The target was the transcriptional regulator SlyA from Actinomycetes: MNDTTWLSSTQQRTWRRWLRLNALLPAALHRGLQSDAGLSLPDFDVLVVLTDSPDARVRVAELARGLHWERSRVSHHIARMERRGLVAREDCAEDGRGAWVMLTAQGRTAIEQAAPAHVQTVRRLVFEALTPDEVDVLDTVIEKVLARLEEAGPPA

The starting binder was a 123-residue nanobody: QVQLVETGGGLVQAGGSLRLSCAASGSTFSTKIMGWFRQAPGKEREFVATIGSSGVVTYYADSVKGRFTISRDNGKNMVYLQMHSLKPEDTAIYYCAAIRLQSDGGRYFKYYWGQGTQVTVSS

Backbone model:
């Protein structure tokens, strides 16, 4: 009986490259954000949620849901960002849902500087090396894999 | 939703100047990064300039630095592109864009485009 539990040679090479890409690309994006705007990727993600929120503020619980973080992680990270002047907290939360987190003027300047620079980093590292046809094939490949992952996901 | 209408395009001699305007409608103009992009015949749409929500942070493509200036007037919901020292290579359809950062687990961008305005620079 033939055993097909192993990847082919081409599949193994592709999978190893995929894993390496997943490790290296975020590190390179982090270095770019740090260099261009003094932000970590988690800083960037918090600031994006705030700029996308009404009045540029959210409850800690809502921020945790939007980032897919535990509330304690959000609280610790927000405290560090507040010390850097990027966000502010409103301490008195009367309804027990936690404090408000608000975007400061410095935080808005930081994300507005970081976002265009981040786009340029993505273009330089990923898309400038690819032809339009290669981008189209890559898009199709990623779509197929994402569809399989969405089918396999656990119930909410 | 954001709707964007560009005006001010036209024919100009090389070395000349032109000012593009973009009128924005919608509830969140003053909180969005705004920009200008262009597309020459047979080429992909390319970045020209962006401006942050308060007007403080700006970026320019290398090809236009020193010649083009982006500005905005949040009171009038307007974005402008002042172009000087125009070259035939600047000939393109110019598009106004509003840029929204998506918070859904990613670091990707949604662009809202105007219909474009033609700029033609003759030699």
């Amino acid at each position: 009986m033939n055993d097909t539990t192993w990847l082919s040679s081409t599949q193994q090479r592709t999978w190893r490259r995929w894993l390496r890409l997943n490790a290296l690309l975020p590190a390179a994006l982090h270095r770019g954000l740090q260099s261009d705007a003094g932000l970590s990727l988690p800083d960037f993600d918090v600031l994006v949620v705030l700029t996308d929120s009404p009045d540029a503020r959210v409850r800690v619980a809502e921020l945790a849901r939007g980032l897919h973080w535990e509330r304690s992680r959000v609280s610790h990270h927000i405290a560090r960002m507040e010390r850097r002047g990027l966000v502010a907290r409103e301490d008195c939360a009367e309804d027990g849902r936690g404090a408000w987190v608000m975007l400061t003027a410095q935080g808005r300047t930081a994300i507005e500087q970081a976002a265009p620079a981040h786009v340029q980093t993505v273009r330089r590292l990923v898309f400038e090396a690819l032809t339009p046809d290669e981008v189209d094939v890559l898009d199709t490949v990623i779509e197929k894999v994402l569809a399989r992952l969405e089918e396999a996901g656990p119930p909410a | 939703q954001v709707q964007l209408v560009e005006t001010g395009g036209g024919l100009v001699q090389a070395g000349g100047s032109l000012r593009l305007s973009c009128a924005a409608s919608g509830s969140t103009f003053s909180t969005k990064i705004m920009g200008w992009f262009r597309q020459a015949p047979g080429k992909e749409r390319e970045f020209v300039a962006t401006i942050g929500s308060s007007g403080v942070v700006t970026y320019y493509a290398d090809s236009v630095k020193g010649r083009f200036t982006i500005s905005r007037d949040n009171g009038k919901n307007m974005v402008y592109l002042q172009m000087h020292s125009l070259k035939p290579e600047d000939t393109a359809i110019y598009y106004c864009a509003a840029i929204r950062l998506q918070s859904d687990g990613g670091r990707y961008f949604k662009y809202y485009w105007g219909q474009g305005t033609q700029v033609t620079v003759s030699s």

The site lay on the target's helices, mainly along F44 to D52 and R108 to Q120. The nanobody's CDR3 reached both stretches, while CDR1 and CDR2 met the second around E112. Residues are numbered sequentially along each chain, not by an antibody scheme. Every structure and outcome here was predicted by computation, and none was measured. Each mutant was built on and compared with the baseline, the best design up to that point.

The first mutant, L101R, replaced a CDR3 leucine that packed against the target's V48, I111 and A115. Predicted affinity was far lower, and the complex could not be modelled with confidence. A charge is probably poorly accommodated among those nonpolar side chains.

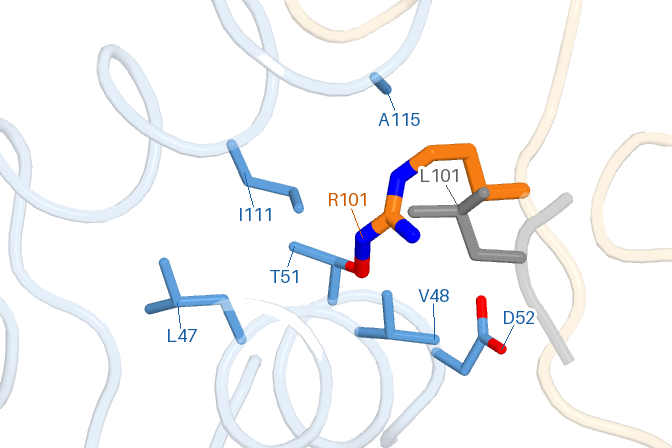
L101R near the target's V48, I111 and A115, with the old side chain gray, the new one orange and target residues blue. Only one of the repeated predictions is pictured each time, with dashes for its possible hydrogen bonds; the text goes by what most predictions agree on, which may be fewer bonds.

L101W put a large aromatic ring in place of the same leucine. This was expected to hurt, though less than arginine, and again no reliable pose emerged. Tryptophan keeps the hydrophobic character, so size or shape was the likely problem.

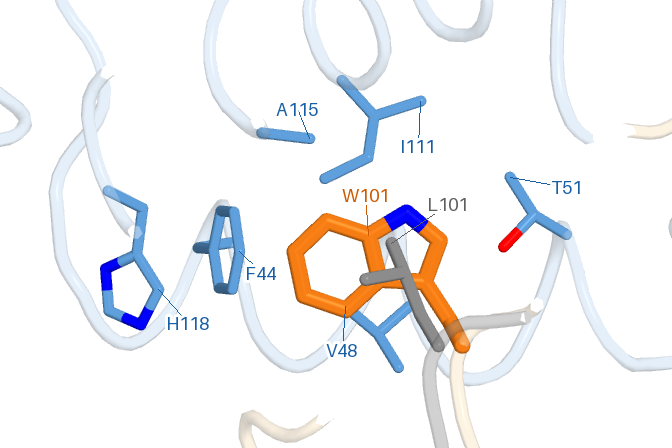
L101W with the target's F44, V48, I111 and A115.

In CDR3, S103L removed a serine that touched the target's V49 and hydrogen-bonded to D52. The modelled interface improved, and this became the baseline. Leucine gave up the hydrogen bond but lay against D45, V48 and V49, suggesting that covering the two valines was worth more than the polar contact.

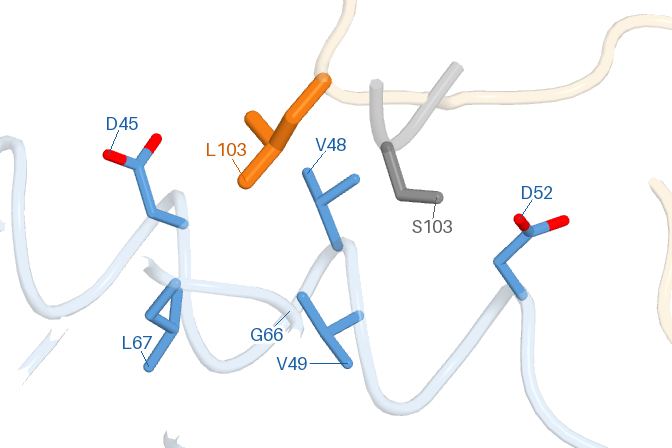
S103L beside the target's D45, V48, V49 and D52.

L101R was then tried on the new baseline, where the leucine still met the target's V48, I111 and A115. It was computed to be strongly unfavorable, with no trustworthy pose. The nearby L103 had evidently made arginine no easier to accept.

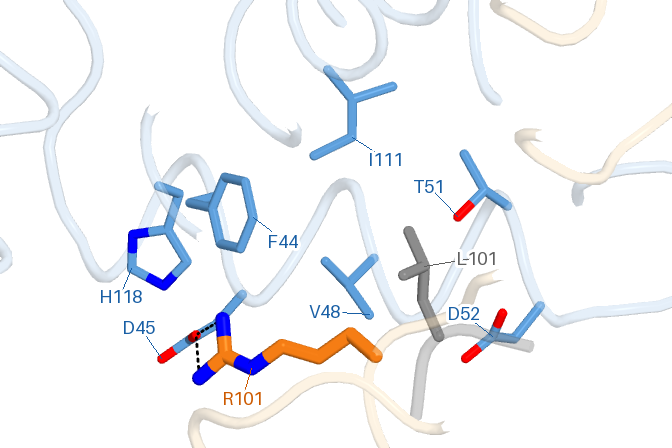
L101R amid the target's D45, V48, D52 and I111.

I33K changed a CDR1 isoleucine resting against the target's E112. Predicted affinity fell sharply, and the binder's placement became uncertain. Lysine might have paired with the glutamate, but perhaps this position needed nonpolar packing more than an opposite charge.

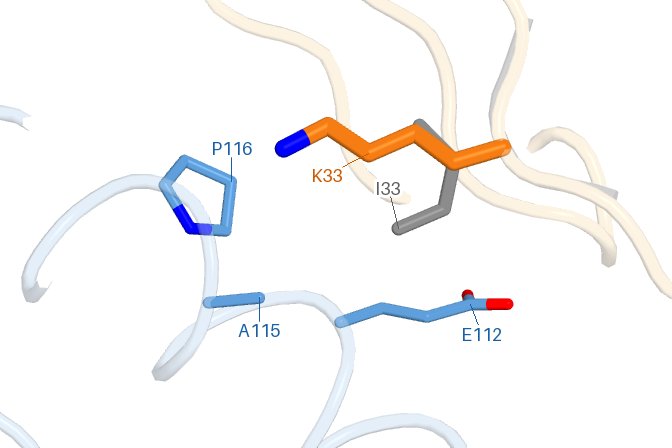
I33K, laid onto the earlier design's pose, with the target's E112, A115 and P116.

S53F altered a CDR2 serine that hydrogen-bonded to the target's R108 and E112. Predicted affinity was essentially unchanged, so the serine stayed. The ring packed on T51, R108, I111 and E112, and the backbone bond to E112 survived. The binder's S54 gained hydrogen bonds to E112 while I33 lost touch with it, so gains and losses may have cancelled.

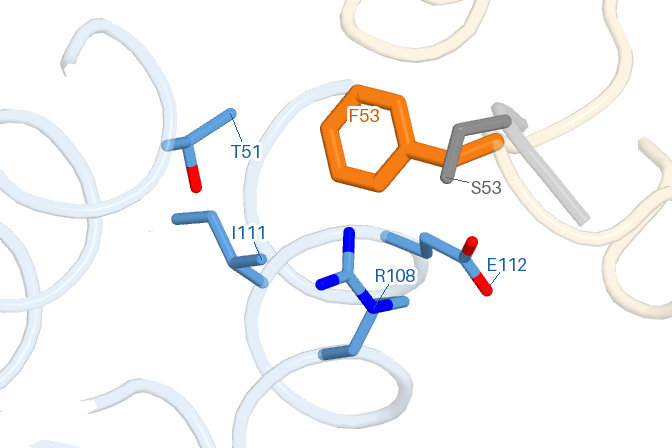
S53F against the target's T51, R108, I111 and E112.

Y59F took the hydroxyl from a CDR2 tyrosine that packed on the target's Q113 and P116 and hydrogen-bonded to the Q113 backbone. The edit was computed to be neutral and was not kept. Phenylalanine preserved the packing, implying that the hydrogen bond contributed little.

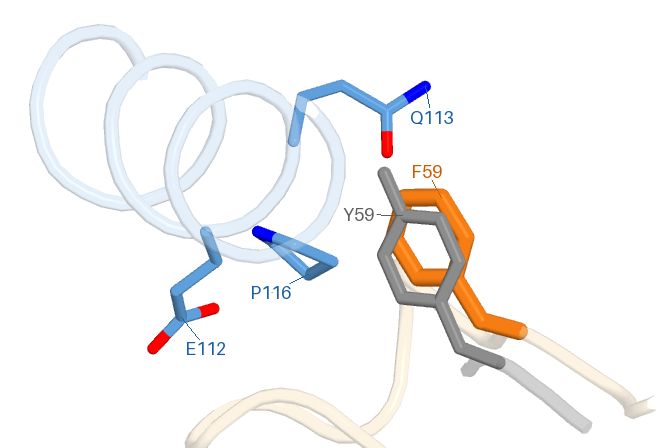
Y59F with the target's Q113 and P116.

G52S added a side chain to a CDR2 glycine that only grazed the target's E112. The modelled interface deteriorated. Serine did pack against E112, so the contacts do not explain the loss; the loop may have needed glycine's small size or backbone freedom.

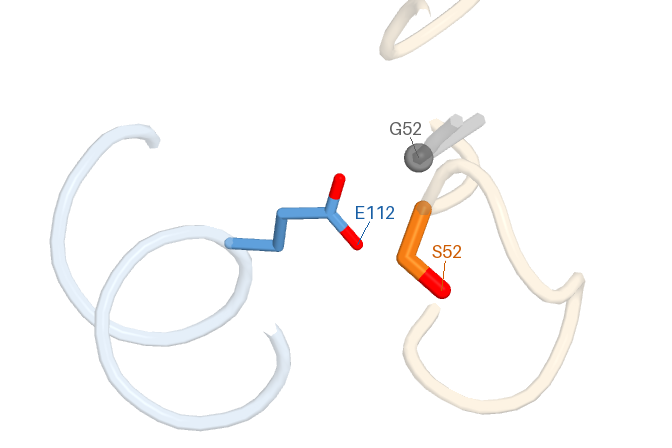
G52S next to the target's E112.

V57F enlarged a CDR2 valine lying against the target's E112 and Q113. Predicted affinity was lower. The ring touched Q113 but no longer E112, and probably fitted this surface less well than the compact valine.

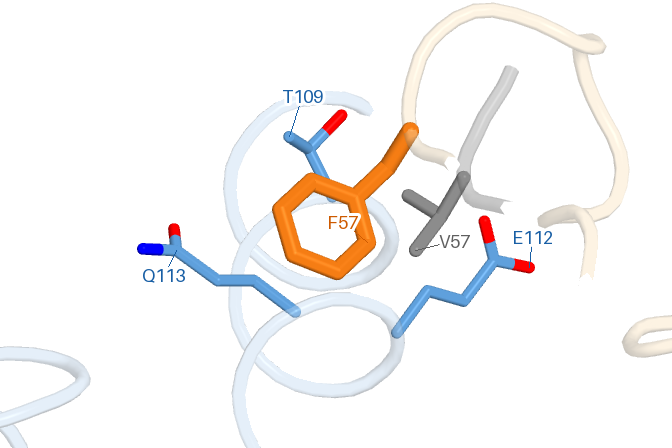
V57F with the target's T109, E112 and Q113.

Y59H returned to the tyrosine over the target's Q113 and P116. It was expected neither to help nor to hurt, and the baseline stood. Histidine packed on both residues without the backbone hydrogen bond, and the binder's V57 picked up T109. A smaller, polar ring apparently sufficed.

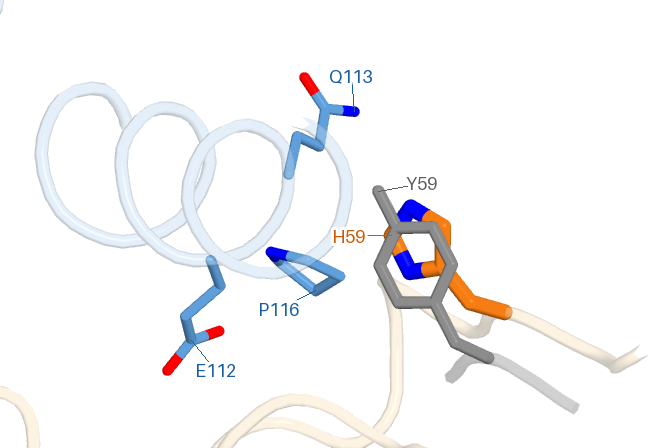
Y59H beside the target's Q113 and P116.

Y59L replaced that tyrosine with an aliphatic side chain. The modelled interface was again about as good, and tyrosine was retained. Leucine touched only the target's P116, while the binder's V57 again reached T109. Contact with the proline, shared by every variant here, may have been all this position needed.

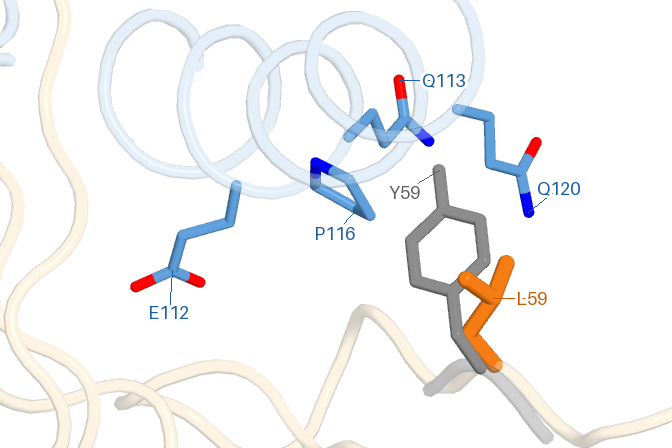
Y59L with the target's Q113, P116 and Q120.

L103A shortened the binder's leucine spanning the target's D45, V48 and V49. This was computed to be unfavorable. Alanine reached only V48, supporting the idea that leucine's advantage came from the surface it covered.

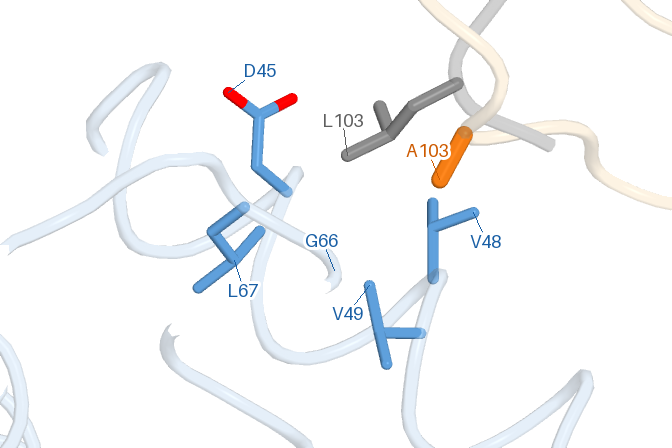
L103A near the target's D45, V48 and V49.

L101D put a short acid where the binder's leucine met the target's V48, I111 and A115. Predicted affinity was much lower, and no dependable pose was found. Both charges had now fared very badly here, most likely because burying either in a nonpolar patch is costly.

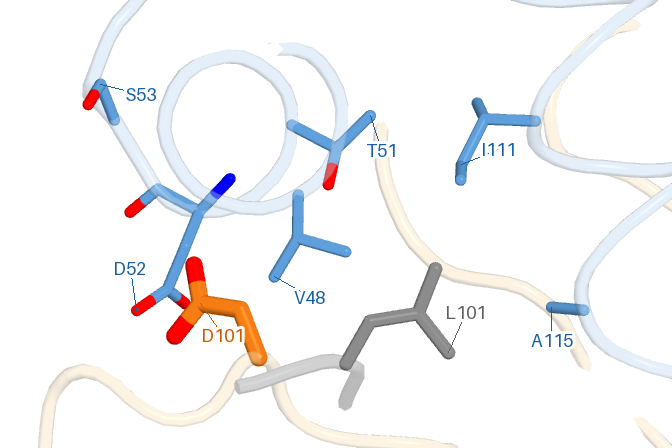
L101D, laid onto the earlier design's pose, with the target's V48, D52, I111 and A115.

R107F exchanged a CDR3 arginine that formed a salt bridge with the target's D45 and packed on L41, F44 and H118. The edit was expected to help and entered the baseline. Phenylalanine settled against F44, V48, H118 and V119, although the binder's L101 lost V48 and I111, and L103 also lost V48. A ring on this largely hydrophobic surface seemingly outweighed the salt bridge and those packing losses.

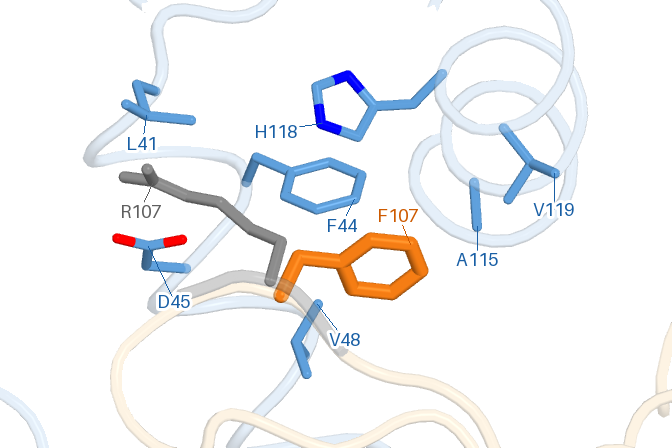
R107F among the target's F44, D45, V48, H118 and V119.

One mutant combined K32R, V57I, F107R and Y108W. The binder's K32 and Y108 had no persistent target contact, V57 touched T109, E112 and Q113, and F107 sat as just described. Together the edits lowered predicted affinity, and none was kept. R32 brushed D52, I57 kept valine's partners, W108 made no lasting contact, and Y59 lost its packing on Q113. R107 regained the D45 salt bridge, and L101 and L103 recovered their lost contacts. Undoing R107F was a plausible cause, but the other edits could have contributed.

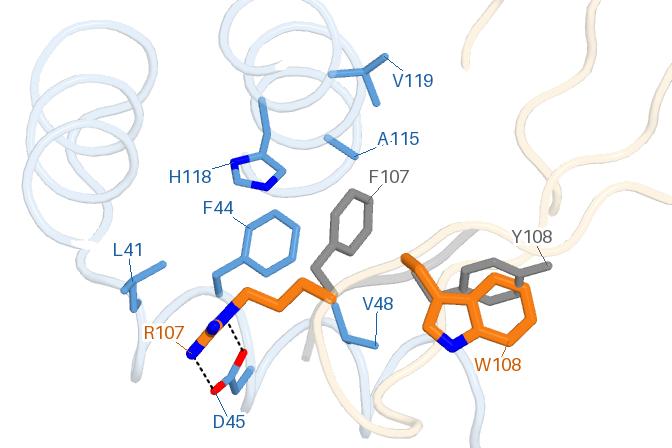
F107R and Y108W with the target's F44, D45, V48, H118 and V119.

Q102K changed a CDR3 glutamine that only skimmed the target's V48 and D52. Predicted affinity hardly moved, leaving the baseline as it was. Lysine formed a salt bridge with D52, which perhaps added little because the binder's R100 already paired with that aspartate.

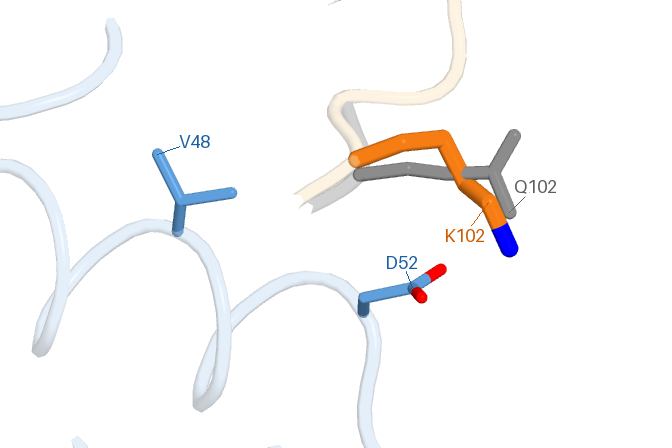
Q102K beside the target's V48 and D52.

R100E reversed the charge of that CDR3 arginine, the partner of the target's D52. The modelled interface deteriorated. The glutamate sat close to D52, so repulsion probably replaced attraction. New contacts from the binder's L101 to I111 and Q102 to D52 did not compensate.

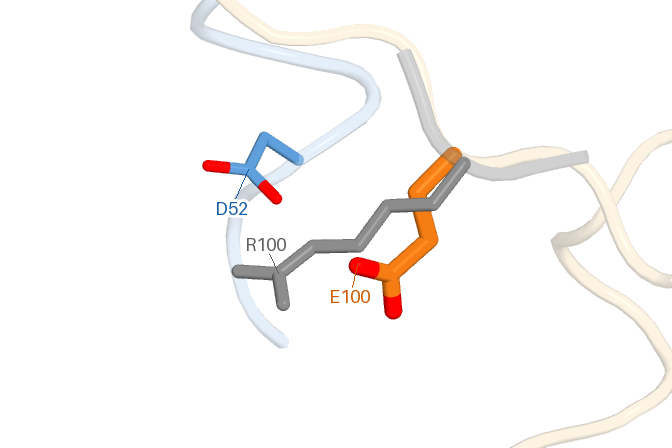
R100E near the target's D52.

Another mutant combined I33L, S53H, S54D and Q102K. The binder's I33 packed on the target's E112, S53 hydrogen-bonded to it, S54 grazed it, and Q102 lightly touched V48 and D52. The set was computed to be favorable and became the baseline. L33 stayed on E112, H53 kept the hydrogen bonds to E112 while packing on it and R108, and K102 formed a salt bridge with D52. D54, however, placed a like charge near E112. The binder's T50 gained P116, and Y59 traded Q113 for A117 and Q120. Added packing may have helped, but no single edit can be credited, and Q102K alone had been neutral.

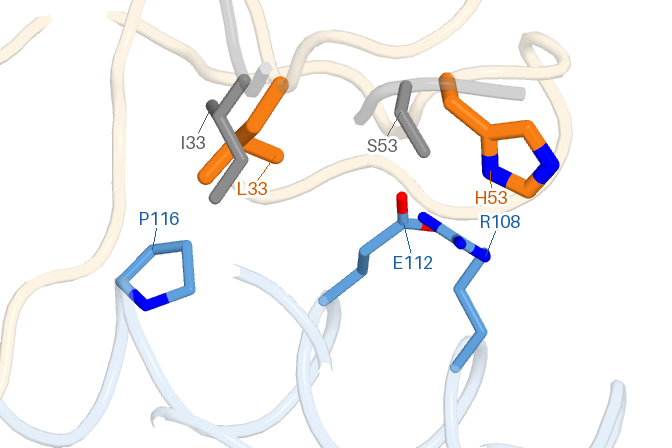
S53H and I33L with the target's R108, E112 and P116.

That mutant was the best design overall, carrying I33L, S53H, S54D, Q102K, S103L and R107F. Its interface was modelled with confidence, and its predicted affinity was far higher than at the start.

Its sequence was: QVQLVETGGGLVQAGGSLRLSCAASGSTFSTKLMGWFRQAPGKEREFVATIGHDGVVTYYADSVKGRFTISRDNGKNMVYLQMHSLKPEDTAIYYCAAIRLKLDGGFYFKYYWGQGTQVTVSS

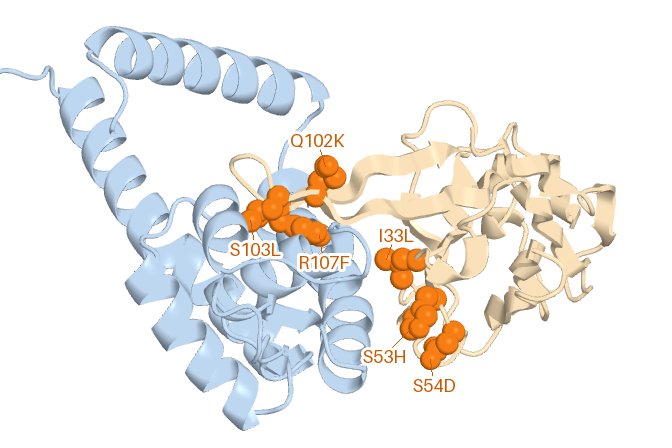
The final complex, with the target pale blue, the binder pale orange and side chains that differ from the start as orange spheres.

The predictions favored, above all, a hydrophobic CDR3 covering the target's F44, V48, V49, I111, A115 and V119. On the binder, that meant leucine at 101, leucine over serine or alanine at 103, and phenylalanine at 107, alongside the untested F109 on A115, P116 and V119. At 103 and 107, nonpolar packing was preferred even at the cost of a hydrogen bond or salt bridge. Arginine at 100 suited the target's D52, while a further positive charge at 102 made little difference alone.

Around the target's E112, the predictions favored an aliphatic residue at binder position 33, glycine at 52 and valine over phenylalanine at 57. Position 53 accepted varied side chains that kept its backbone bond to E112, and 59 tolerated every replacement tried, each still touching P116. The edits to avoid were charge or tryptophan at 101, lysine at 33, an acid at 100 and added bulk such as serine at 52 or phenylalanine at 57.